The target is a protein-tyrosine-phosphatase from an unclassified Nitrosospira; the sequence shown may be only one domain of it.

Target sequence: MRQFLAPINRRFGTYRGLIRLGLAHAEYRSGRLRPFMRHDLGHVNRLVFVCQGNICRSSFADHLARSLGIPSVSFGLATTTGMRADPTAMKTSLQFGVNLKSHQVTDIGDFQFHGGDLLLAMEIRQARKLISLSLPDEVHVGLLGSWSKPRRLHIHDPFSLSDDYFVTCFQVIETAVKQLCAEYAAAKGMEIKVDV

Starting binder sequence: DEDDEEFYEIFLAFLKAFGITGFSEKAAQKIAQKFLKLFEKFSKIISDADDEELDKEDDILLEFFRDFLRDEYRLYRRR

Predicted starting complex, target first:
Amino acid sequence: MRQFLAPINRRFGTYRGLIRLGLAHAEYRSGRLRPFMRHDLGHVNRLVFVCQGNICRSSFADHLARSLGIPSVSFGLATTTGMRADPTAMKTSLQFGVNLKSHQVTDIGDFQFHGGDLLLAMEIRQARKLISLSLPDEVHVGLLGSWSKPRRLHIHDPFSLSDDYFVTCFQVIETAVKQLCAEYAAAKGMEIKVDV
Amino acid sequence: DEDDEEFYEIFLAFLKAFGITGFSEKAAQKIAQKFLKLFEKFSKIISDADDEELDKEDDILLEFFRDFLRDEYRLYRRR
């Protein structure tokens, strides 16, 4: 049994999650993430949460944002439209007051972009993939983890990982979504309830 | 600054992952800055890499960072 890996796995998912986090913060400090870091939220009409499968990270973020009264949708970069959220994601989301039972997965091939969309990727690779797709004008890409507390510019995929990491991952997403939704509401002159 | 503290937490996680304990806080901060410089160099290389190769690169980087931190610890203990 690899006992010194358990704290790392709980906090970061895997050693790869830790390496990717370190690389992400190094890219940030070197200024290479600038295209993803600054957004005029007053010109955003809906939040679009994006991950690989749309069954864990983006499904939770999307339904959390909706519960705060913010217009949002979600999709996956490589998935199957019509699937349900992951069973562990469903269980974990209930601890955060979010019910994923009604969530239906959308693949990017079935997703319709709108002007004023802010696409919120979980990982730098996902953000770079999105901008490589020649997106419509006024569709912008950001990193959700830039709003988290503490900041985690790489939100590692919890799929098939421990229950403990699912909780850690959703805690990071919760802090990011609440902060982003508060900033969005302020920019749009809306009132929402956001716990600190 | 705050960005330095964010990376310092990541550095401390690497020390835990490799079972390295016993640096003074001053030594740990100094080594963390060296560690950050290595990450900055590798992040330029990785940002240009094909996604299919990234898993192999993660394994190579893990071994490199482990060796770097173990070497720094050996030098520190000789003081």

Every structure, contact and outcome below was computed, and none of it was measured in an assay.

The first mutant carried one edit, F39->N. F39 sat in the binder's helix 2, where its ring packed against G22 and L23 of the target. The edit is predicted to be very harmful, and the starting design stayed the running best. No dependable placement of the mutant on the target came out, so there were no new contacts to read. A likely reason is that a small, polar amide is a poor substitute for a large nonpolar ring.

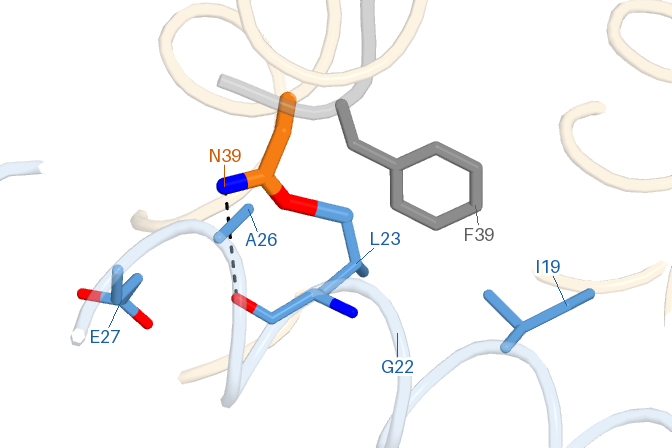
Close-up of F39->N, with the old side chain in gray, the new one in orange and target residues I19, G22, L23, A26 and E27 in blue. Here and below, any dashes link polar atoms that lie close in one sampled model; the discussion ignores those that don't recur across predictions.

The next mutant combined L36->I and L61->M. In helix 2, L36 packed on the target's R29; in helix 3, L61 only grazed target I19 and L23. Together the edits are predicted to be neutral, so the running best was unchanged. I36 kept its contact with R29, and M61 packed more fully on I19 and L23. Elsewhere, binder D3 lost its backbone H-bond to R29 but packed on Y28, and binder E6 gained an H-bond to H25. The small effect probably reflects swaps between nonpolar side chains of similar size.

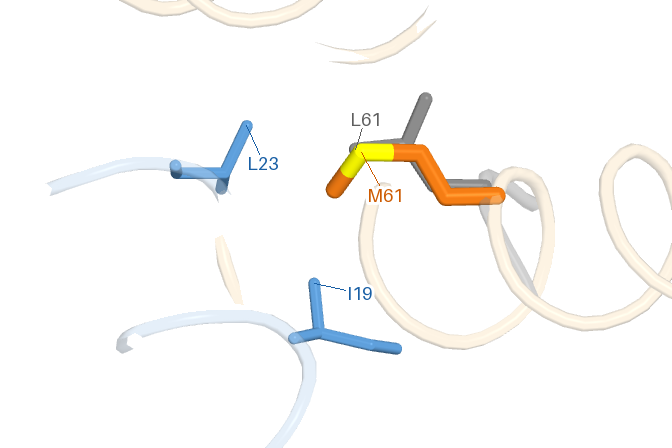
Close-up of L61->M beside target residues I19 and L23.

Four edits came together in the following mutant: I10->M, L36->A, F39->P and L54->Y. I10, in helix 1, packed on target L21, G22 and H25. L36 covered R29, F39 covered G22 and L23, and L54, in helix 3, lightly touched R20 and R125. Predicted binding was far weaker, and the running best held. The mutant had no trustworthy pose, so the edits cannot be told apart. One suspect is P39, since proline fits poorly inside a helix, and this one also replaced a large aromatic ring.

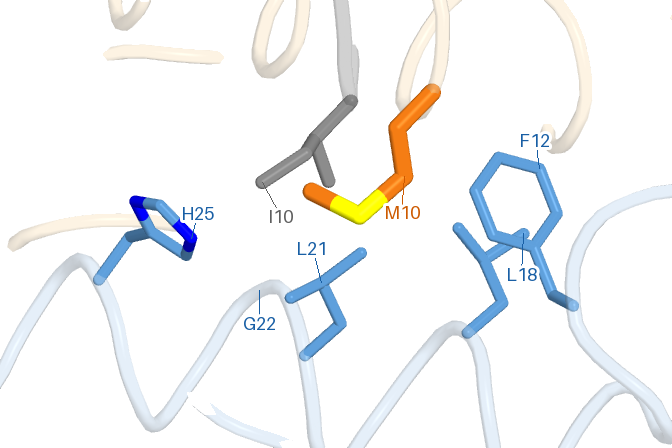
Close-up of I10->M with target residues F12, L18, L21, G22 and H25.

Another mutant took D3->E, F7->L, S47->P and L61->E. D3, near the start of helix 1, made a backbone H-bond to the target's R29 and a salt bridge with R151. F7 brushed G22, S47 in helix 2 lay near E27, R32 and R128, and L61 lay near I19 and L23. This set is predicted to be severely deleterious, and it was not carried forward. Again no reliable pose emerged. The proline in helix 2 and the charge placed near two nonpolar target residues are both plausible causes, but nothing here separates them.

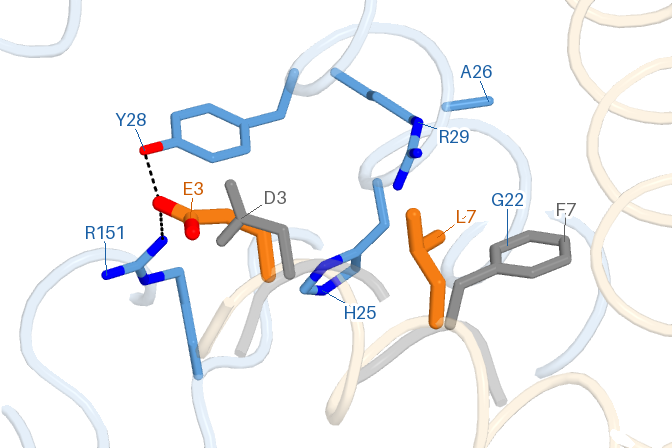
Close-up of D3->E and F7->L with target residues G22, H25, A26, Y28, R29 and R151.

Two prolines were then tried at once, D3->P and E40->P. D3 had its links to target R29 and R151, while E40, in helix 2, packed on A26. Predicted binding fell sharply, and the running best stayed in place. The binder's position could not be predicted with confidence. The pair removed two acids and put a proline within helix 2, either of which could hurt; the share of each edit is unknown.

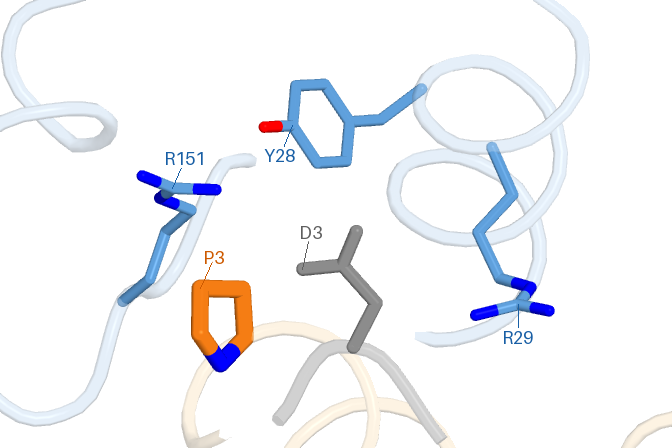
Close-up of D3->P with target residues Y28, R29 and R151.

The next mutant joined E6->Y, I10->M, D55->Y and D58->V. E6, in helix 1, had a salt bridge with the target's R151, and I10 packed on L21, G22 and H25. In helix 3, D55 packed on R16 and paired with R20, while D58 packed on both arginines and also paired with R20. The combination is predicted to be very harmful, leaving the running best as it was. This time a pose could be read. Y6 moved to P150 and R152, with an H-bond to R152; M10 packed on F12, L18 and L21; Y55 kept R16; and V58 came only lightly near Y15 and I19. Binder A13 lost its packing on F12 and L18. The loss of three acids facing arginines may explain much of the drop, though the edits were not separated.

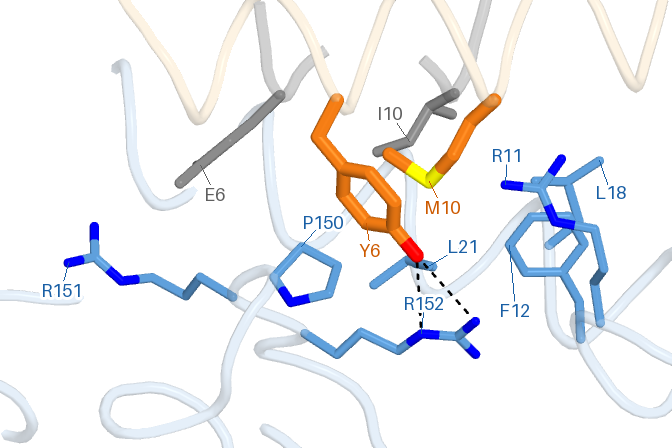
Close-up of E6->Y and I10->M with target residues R11, F12, L18, L21, P150, R151 and R152.

F39->T and D55->E were paired next. F39 still packed on the target's G22 and L23, and D55 still packed on R16 and formed a salt bridge with R20. The pair is predicted to be strongly deleterious, and the running best did not change. No pose was clear enough to show new contacts. Threonine is much smaller than phenylalanine and partly polar, which may account for the loss, since D55->E keeps the charge.

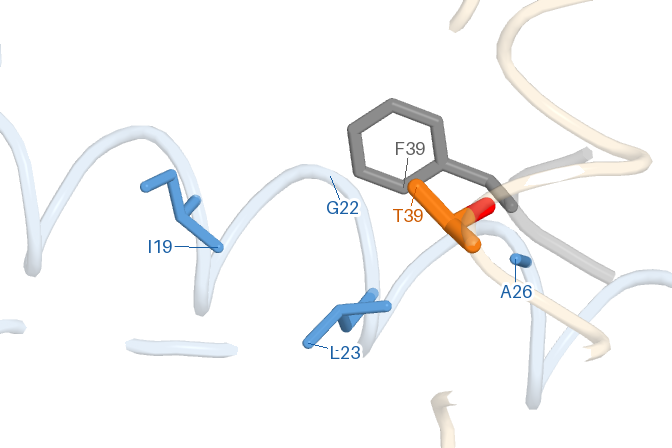
Close-up of F39->T with target residues I19, G22, L23 and A26.

F39->T then appeared with I60->V. I60, in helix 3, had no steady contact with the target, whereas F39 had its packing on G22 and L23. Predicted binding was again far weaker, and the pair was dropped. The pose was once more too uncertain to interpret. Because I60 did not touch the target and valine resembles isoleucine, the lost ring at position 39 is the likelier cause.

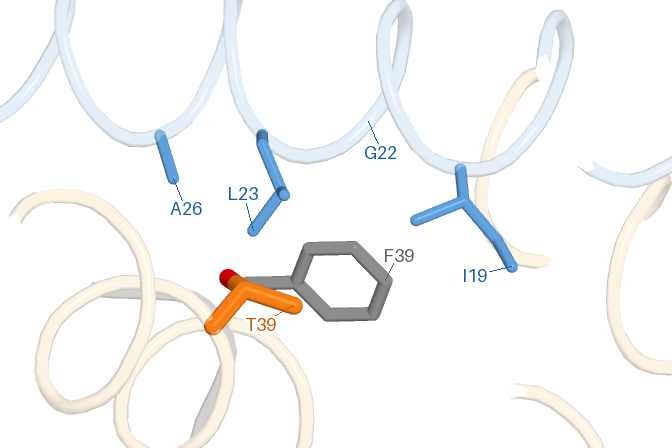
Close-up of F39->T, made alongside I60->V, with target residues I19, G22, L23 and A26.

A single edit followed, F14->L. F14, in helix 1, packed on target L18 and I19. The mutant is predicted to be plainly worse than the running best, which was kept. L14 held on to L18 but no longer packed on I19. Nearby, binder E6 shifted its salt bridge from R151 to R152, D3 moved its backbone H-bond from R29 to H25, and F7 packed on H25. Leucine's smaller, non-aromatic side chain probably covers less of this nonpolar patch.

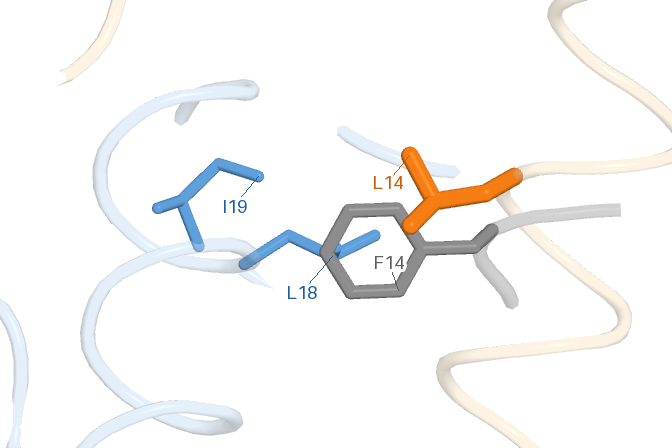
Close-up of F14->L with target residues L18 and I19.

The next mutant had F39->T alone, again replacing the ring that packed on the target's G22 and L23. It is predicted to be very harmful by itself, so the running best stood. No dependable pose was found. In this background, then, F39->T was enough to ruin the prediction without any partner, in keeping with the earlier inference about lost nonpolar bulk.

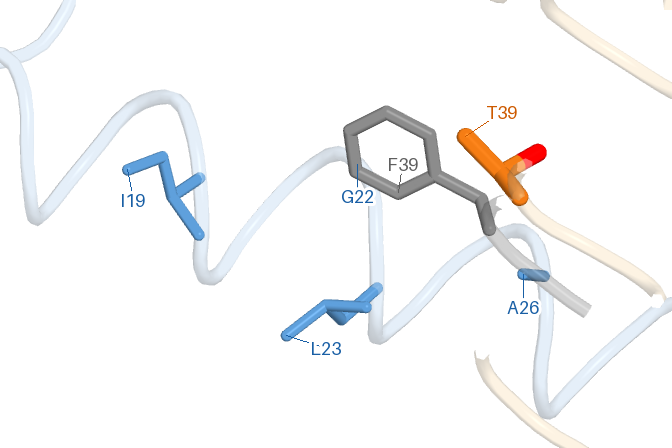
Close-up of F39->T as a lone edit, with target residues I19, G22, L23 and A26.

D55->E was also tried alone. D55 packed on the target's R16 and had a salt bridge with R20. The edit is predicted to be harmless, neither better nor worse in any clear way, and the running best was retained. E55 only skimmed R16, and the salt bridge with R20 was gone. The thinner contacts don't explain the unchanged outcome, although the negative charge near these arginines was preserved.

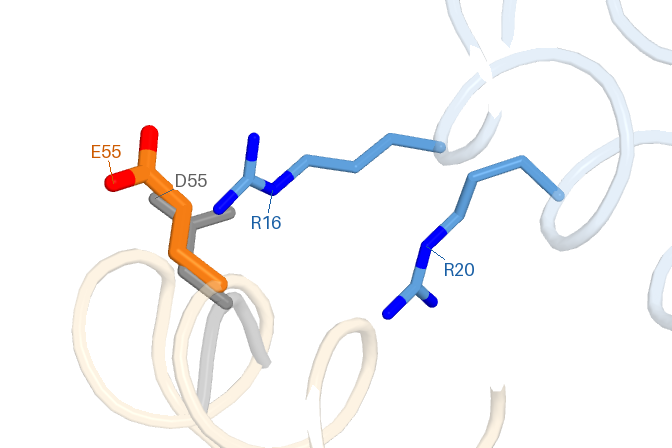
Close-up of D55->E with target residues R16 and R20.

Next came E6->W with K16->R. E6 had packed on and paired with the target's R151; K16, further along helix 1, lightly touched F4. The two edits are predicted to be neutral together, and neither was carried forward. W6 packed on F12, L21, P150 and R152, and its side chain made an H-bond to the backbone of R151. R16 packed on P7. Binder D3 lost its backbone H-bond to R29. The broad aromatic packing of W6 may have made up for the lost salt bridge.

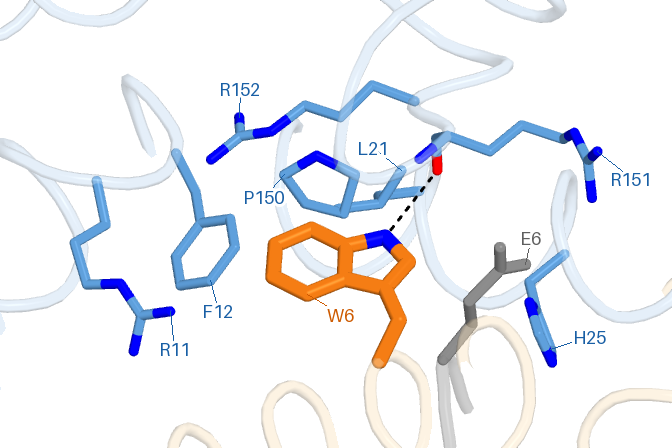
Close-up of E6->W with target residues R11, F12, L21, H25, P150, R151 and R152.

E40->T was a lone edit in helix 2, where E40 packed on the target's A26. Predicted binding was about the same, and the running best remained. T40 made only light contact with A26, S30 and R32, while binder D3 packed on R29 and L54 on R20. E40 had formed no salt bridge, so its charge was probably not essential.

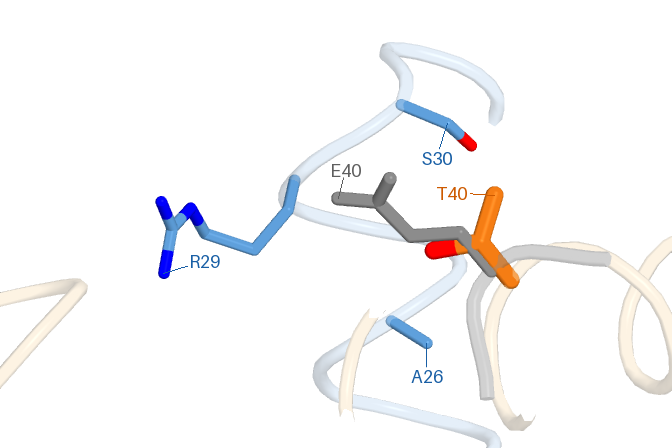
Close-up of E40->T with target residues A26, R29 and S30.

D58->L was the single edit in the next mutant. D58 packed on the target's R16 and R20 and formed a salt bridge with R20. The edit is predicted to be beneficial, by a plain margin, and this mutant became the running best. L58 still packed on R16 and R20 and added I19, though the salt bridge was lost. Binder D3 also packed on Y28, F7 on G22 and L54 on R20. The likely gain is a larger nonpolar side chain that can cover I19 as well as the arginines' carbon chains.

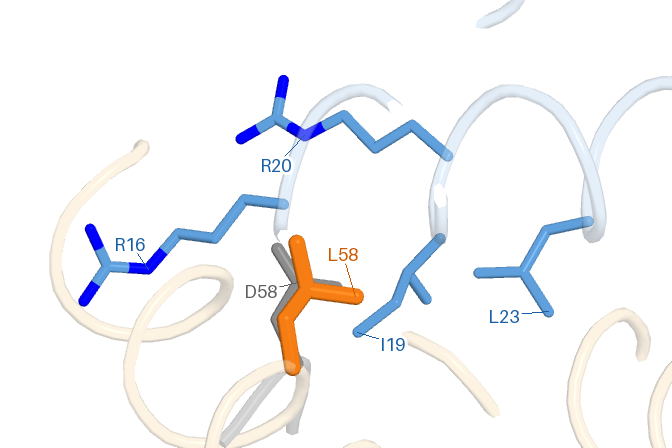
Close-up of D58->L with target residues R16, I19, R20 and L23.

On that new background, a mutant combined E6->D, F18->L, I46->V and D51->S. E6 packed on target H25 and R151 and paired with R151; F18, late in helix 1, packed on M1; I46, in helix 2, packed on L23; and D51, in helix 3, had a salt bridge with R125. Predicted binding was weaker, and the D58->L mutant stayed the running best. D6 kept only H25, L18 barely met Y15, V46 kept L23, and S51 touched nothing steadily. Two lost salt bridges could account for the drop, but the four edits were not separated.

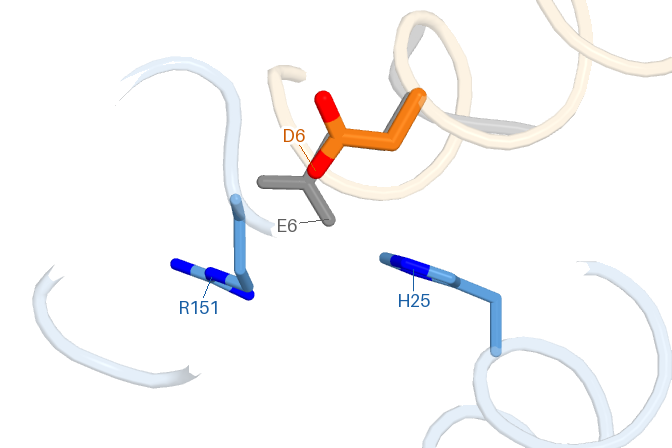
Close-up of E6->D with target residues H25 and R151.

F7->W, K16->R, L58->R and L61->A came next. F7 packed on the target's G22, K16 lightly touched F4 and P7, L58 packed on R16, I19 and R20, and L61 grazed I19. The set is predicted to be harmful, and the running best was kept. W7 packed on G22 and H25, but R16 sat near target R11 and R58 near target R16, like charges in both cases, while A61 made no steady contact. Charge repulsion is a reasonable suspect, with no single edit proven at fault.

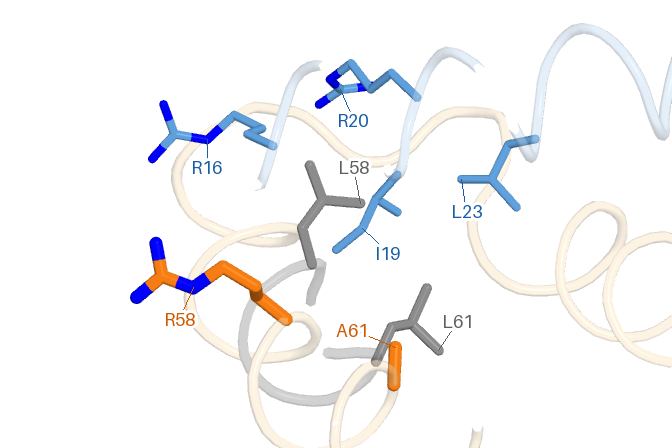
Close-up of L58->R and L61->A with target residues R16, I19, R20 and L23.

F7->W returned with E63->V. F7 again packed on the target's G22; E63, in helix 3, had no steady target contact. The pair is predicted to be helpful, plainly so, and both edits entered the running best. W7 packed on G22 and H25, and V63 still touched nothing steadily. Binder D3 gained an H-bond to Y28 and packing on R29, while I10 lost G22. Tryptophan's larger aromatic surface probably helped, although E63->V cannot be excluded as a contributor.

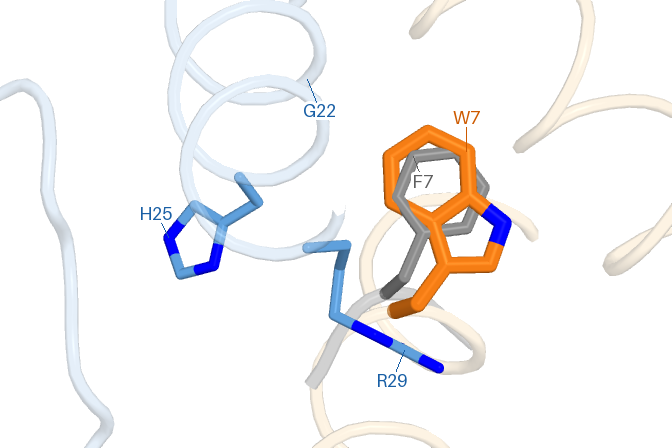
Close-up of F7->W with target residues G22, H25 and R29.

The last mutant combined K16->E, F39->T, E40->Q and S43->A. K16 lightly touched target P7; in helix 2, F39 packed on G22 and L23, E40 on A26 and S30, and S43 on E27 with an H-bond to R32. Predicted binding was plainly stronger, and all four edits joined the running best. E16 formed a salt bridge with R11, T39 packed on L23 and A26, Q40 kept A26 and S30, and A43 packed on L23 and E27 without the H-bond. Binder F14 also reached G22, and I46 gained a backbone H-bond to R125. Opposite charges at E16 and R11 may have helped. The contacts don't settle why T39 was tolerated here after failing alone.

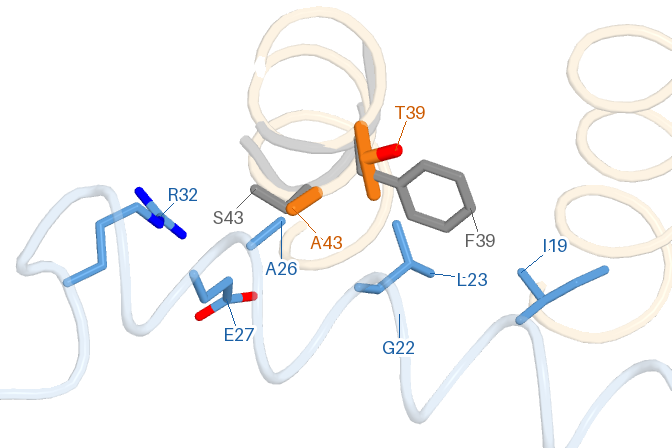
Close-up of S43->A and F39->T with target residues I19, G22, L23, A26, E27 and R32.

That mutant finished as the overall best, predicted to bind far more strongly than the starting design. It carries F7->W, K16->E, F39->T, E40->Q, S43->A, D58->L and E63->V.

Final binder sequence: DEDDEEWYEIFLAFLEAFGITGFSEKAAQKIAQKFLKLTQKFAKIISDADDEELDKELDILLVFFRDFLRDEYRLYRRR

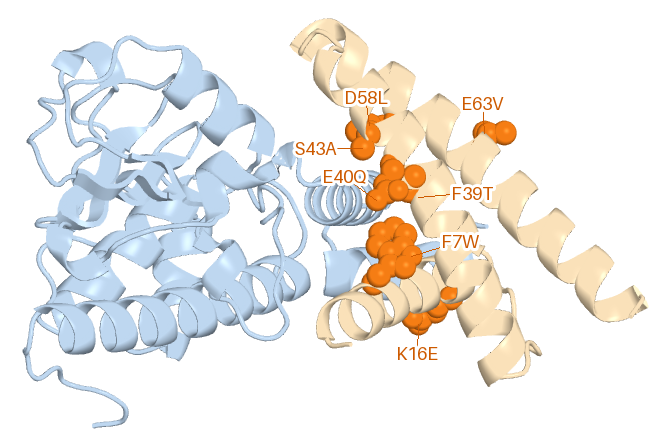
The whole final complex, with the target in pale blue, the binder in pale orange and the side chains that differ from the start as orange spheres.

The predictions favor a binder that joins nonpolar packing to well-placed acids. For the nonpolar target surface around L18, I19, G22 and L23, they favor keeping F14 aromatic and keeping positions 61 and 62 nonpolar; L61->M was tolerated alongside L36->I, while alanine and glutamate at 61 appeared only in losing sets. Leucine suits position 58 even though an acid was lost there, but valine and arginine were part of losing combinations. Tryptophan at position 7 looks favorable beside G22 and H25, with some credit possibly due to E63->V.

The target's many arginines favor acids at binder positions 3, 4, 51, 55 and 59, facing R29, R151, R125, R16 and K129. At position 55, glutamate did as well as aspartate. Position 6 is more flexible: glutamate serves in the final design, and tryptophan was neutral when paired with K16->R. At position 16, glutamate opposite R11 is promising but was never tested alone.

Helix 2 calls for more caution. Position 39 favored phenylalanine over asparagine or threonine in the starting background, yet threonine was accepted in the final combination, so its neighbors matter. Position 40 does not need a charge. The predictions advise against prolines within the helices, which appeared only in badly losing sets, and against added positive charge near R11 or R16, though neither warning was isolated by a single edit.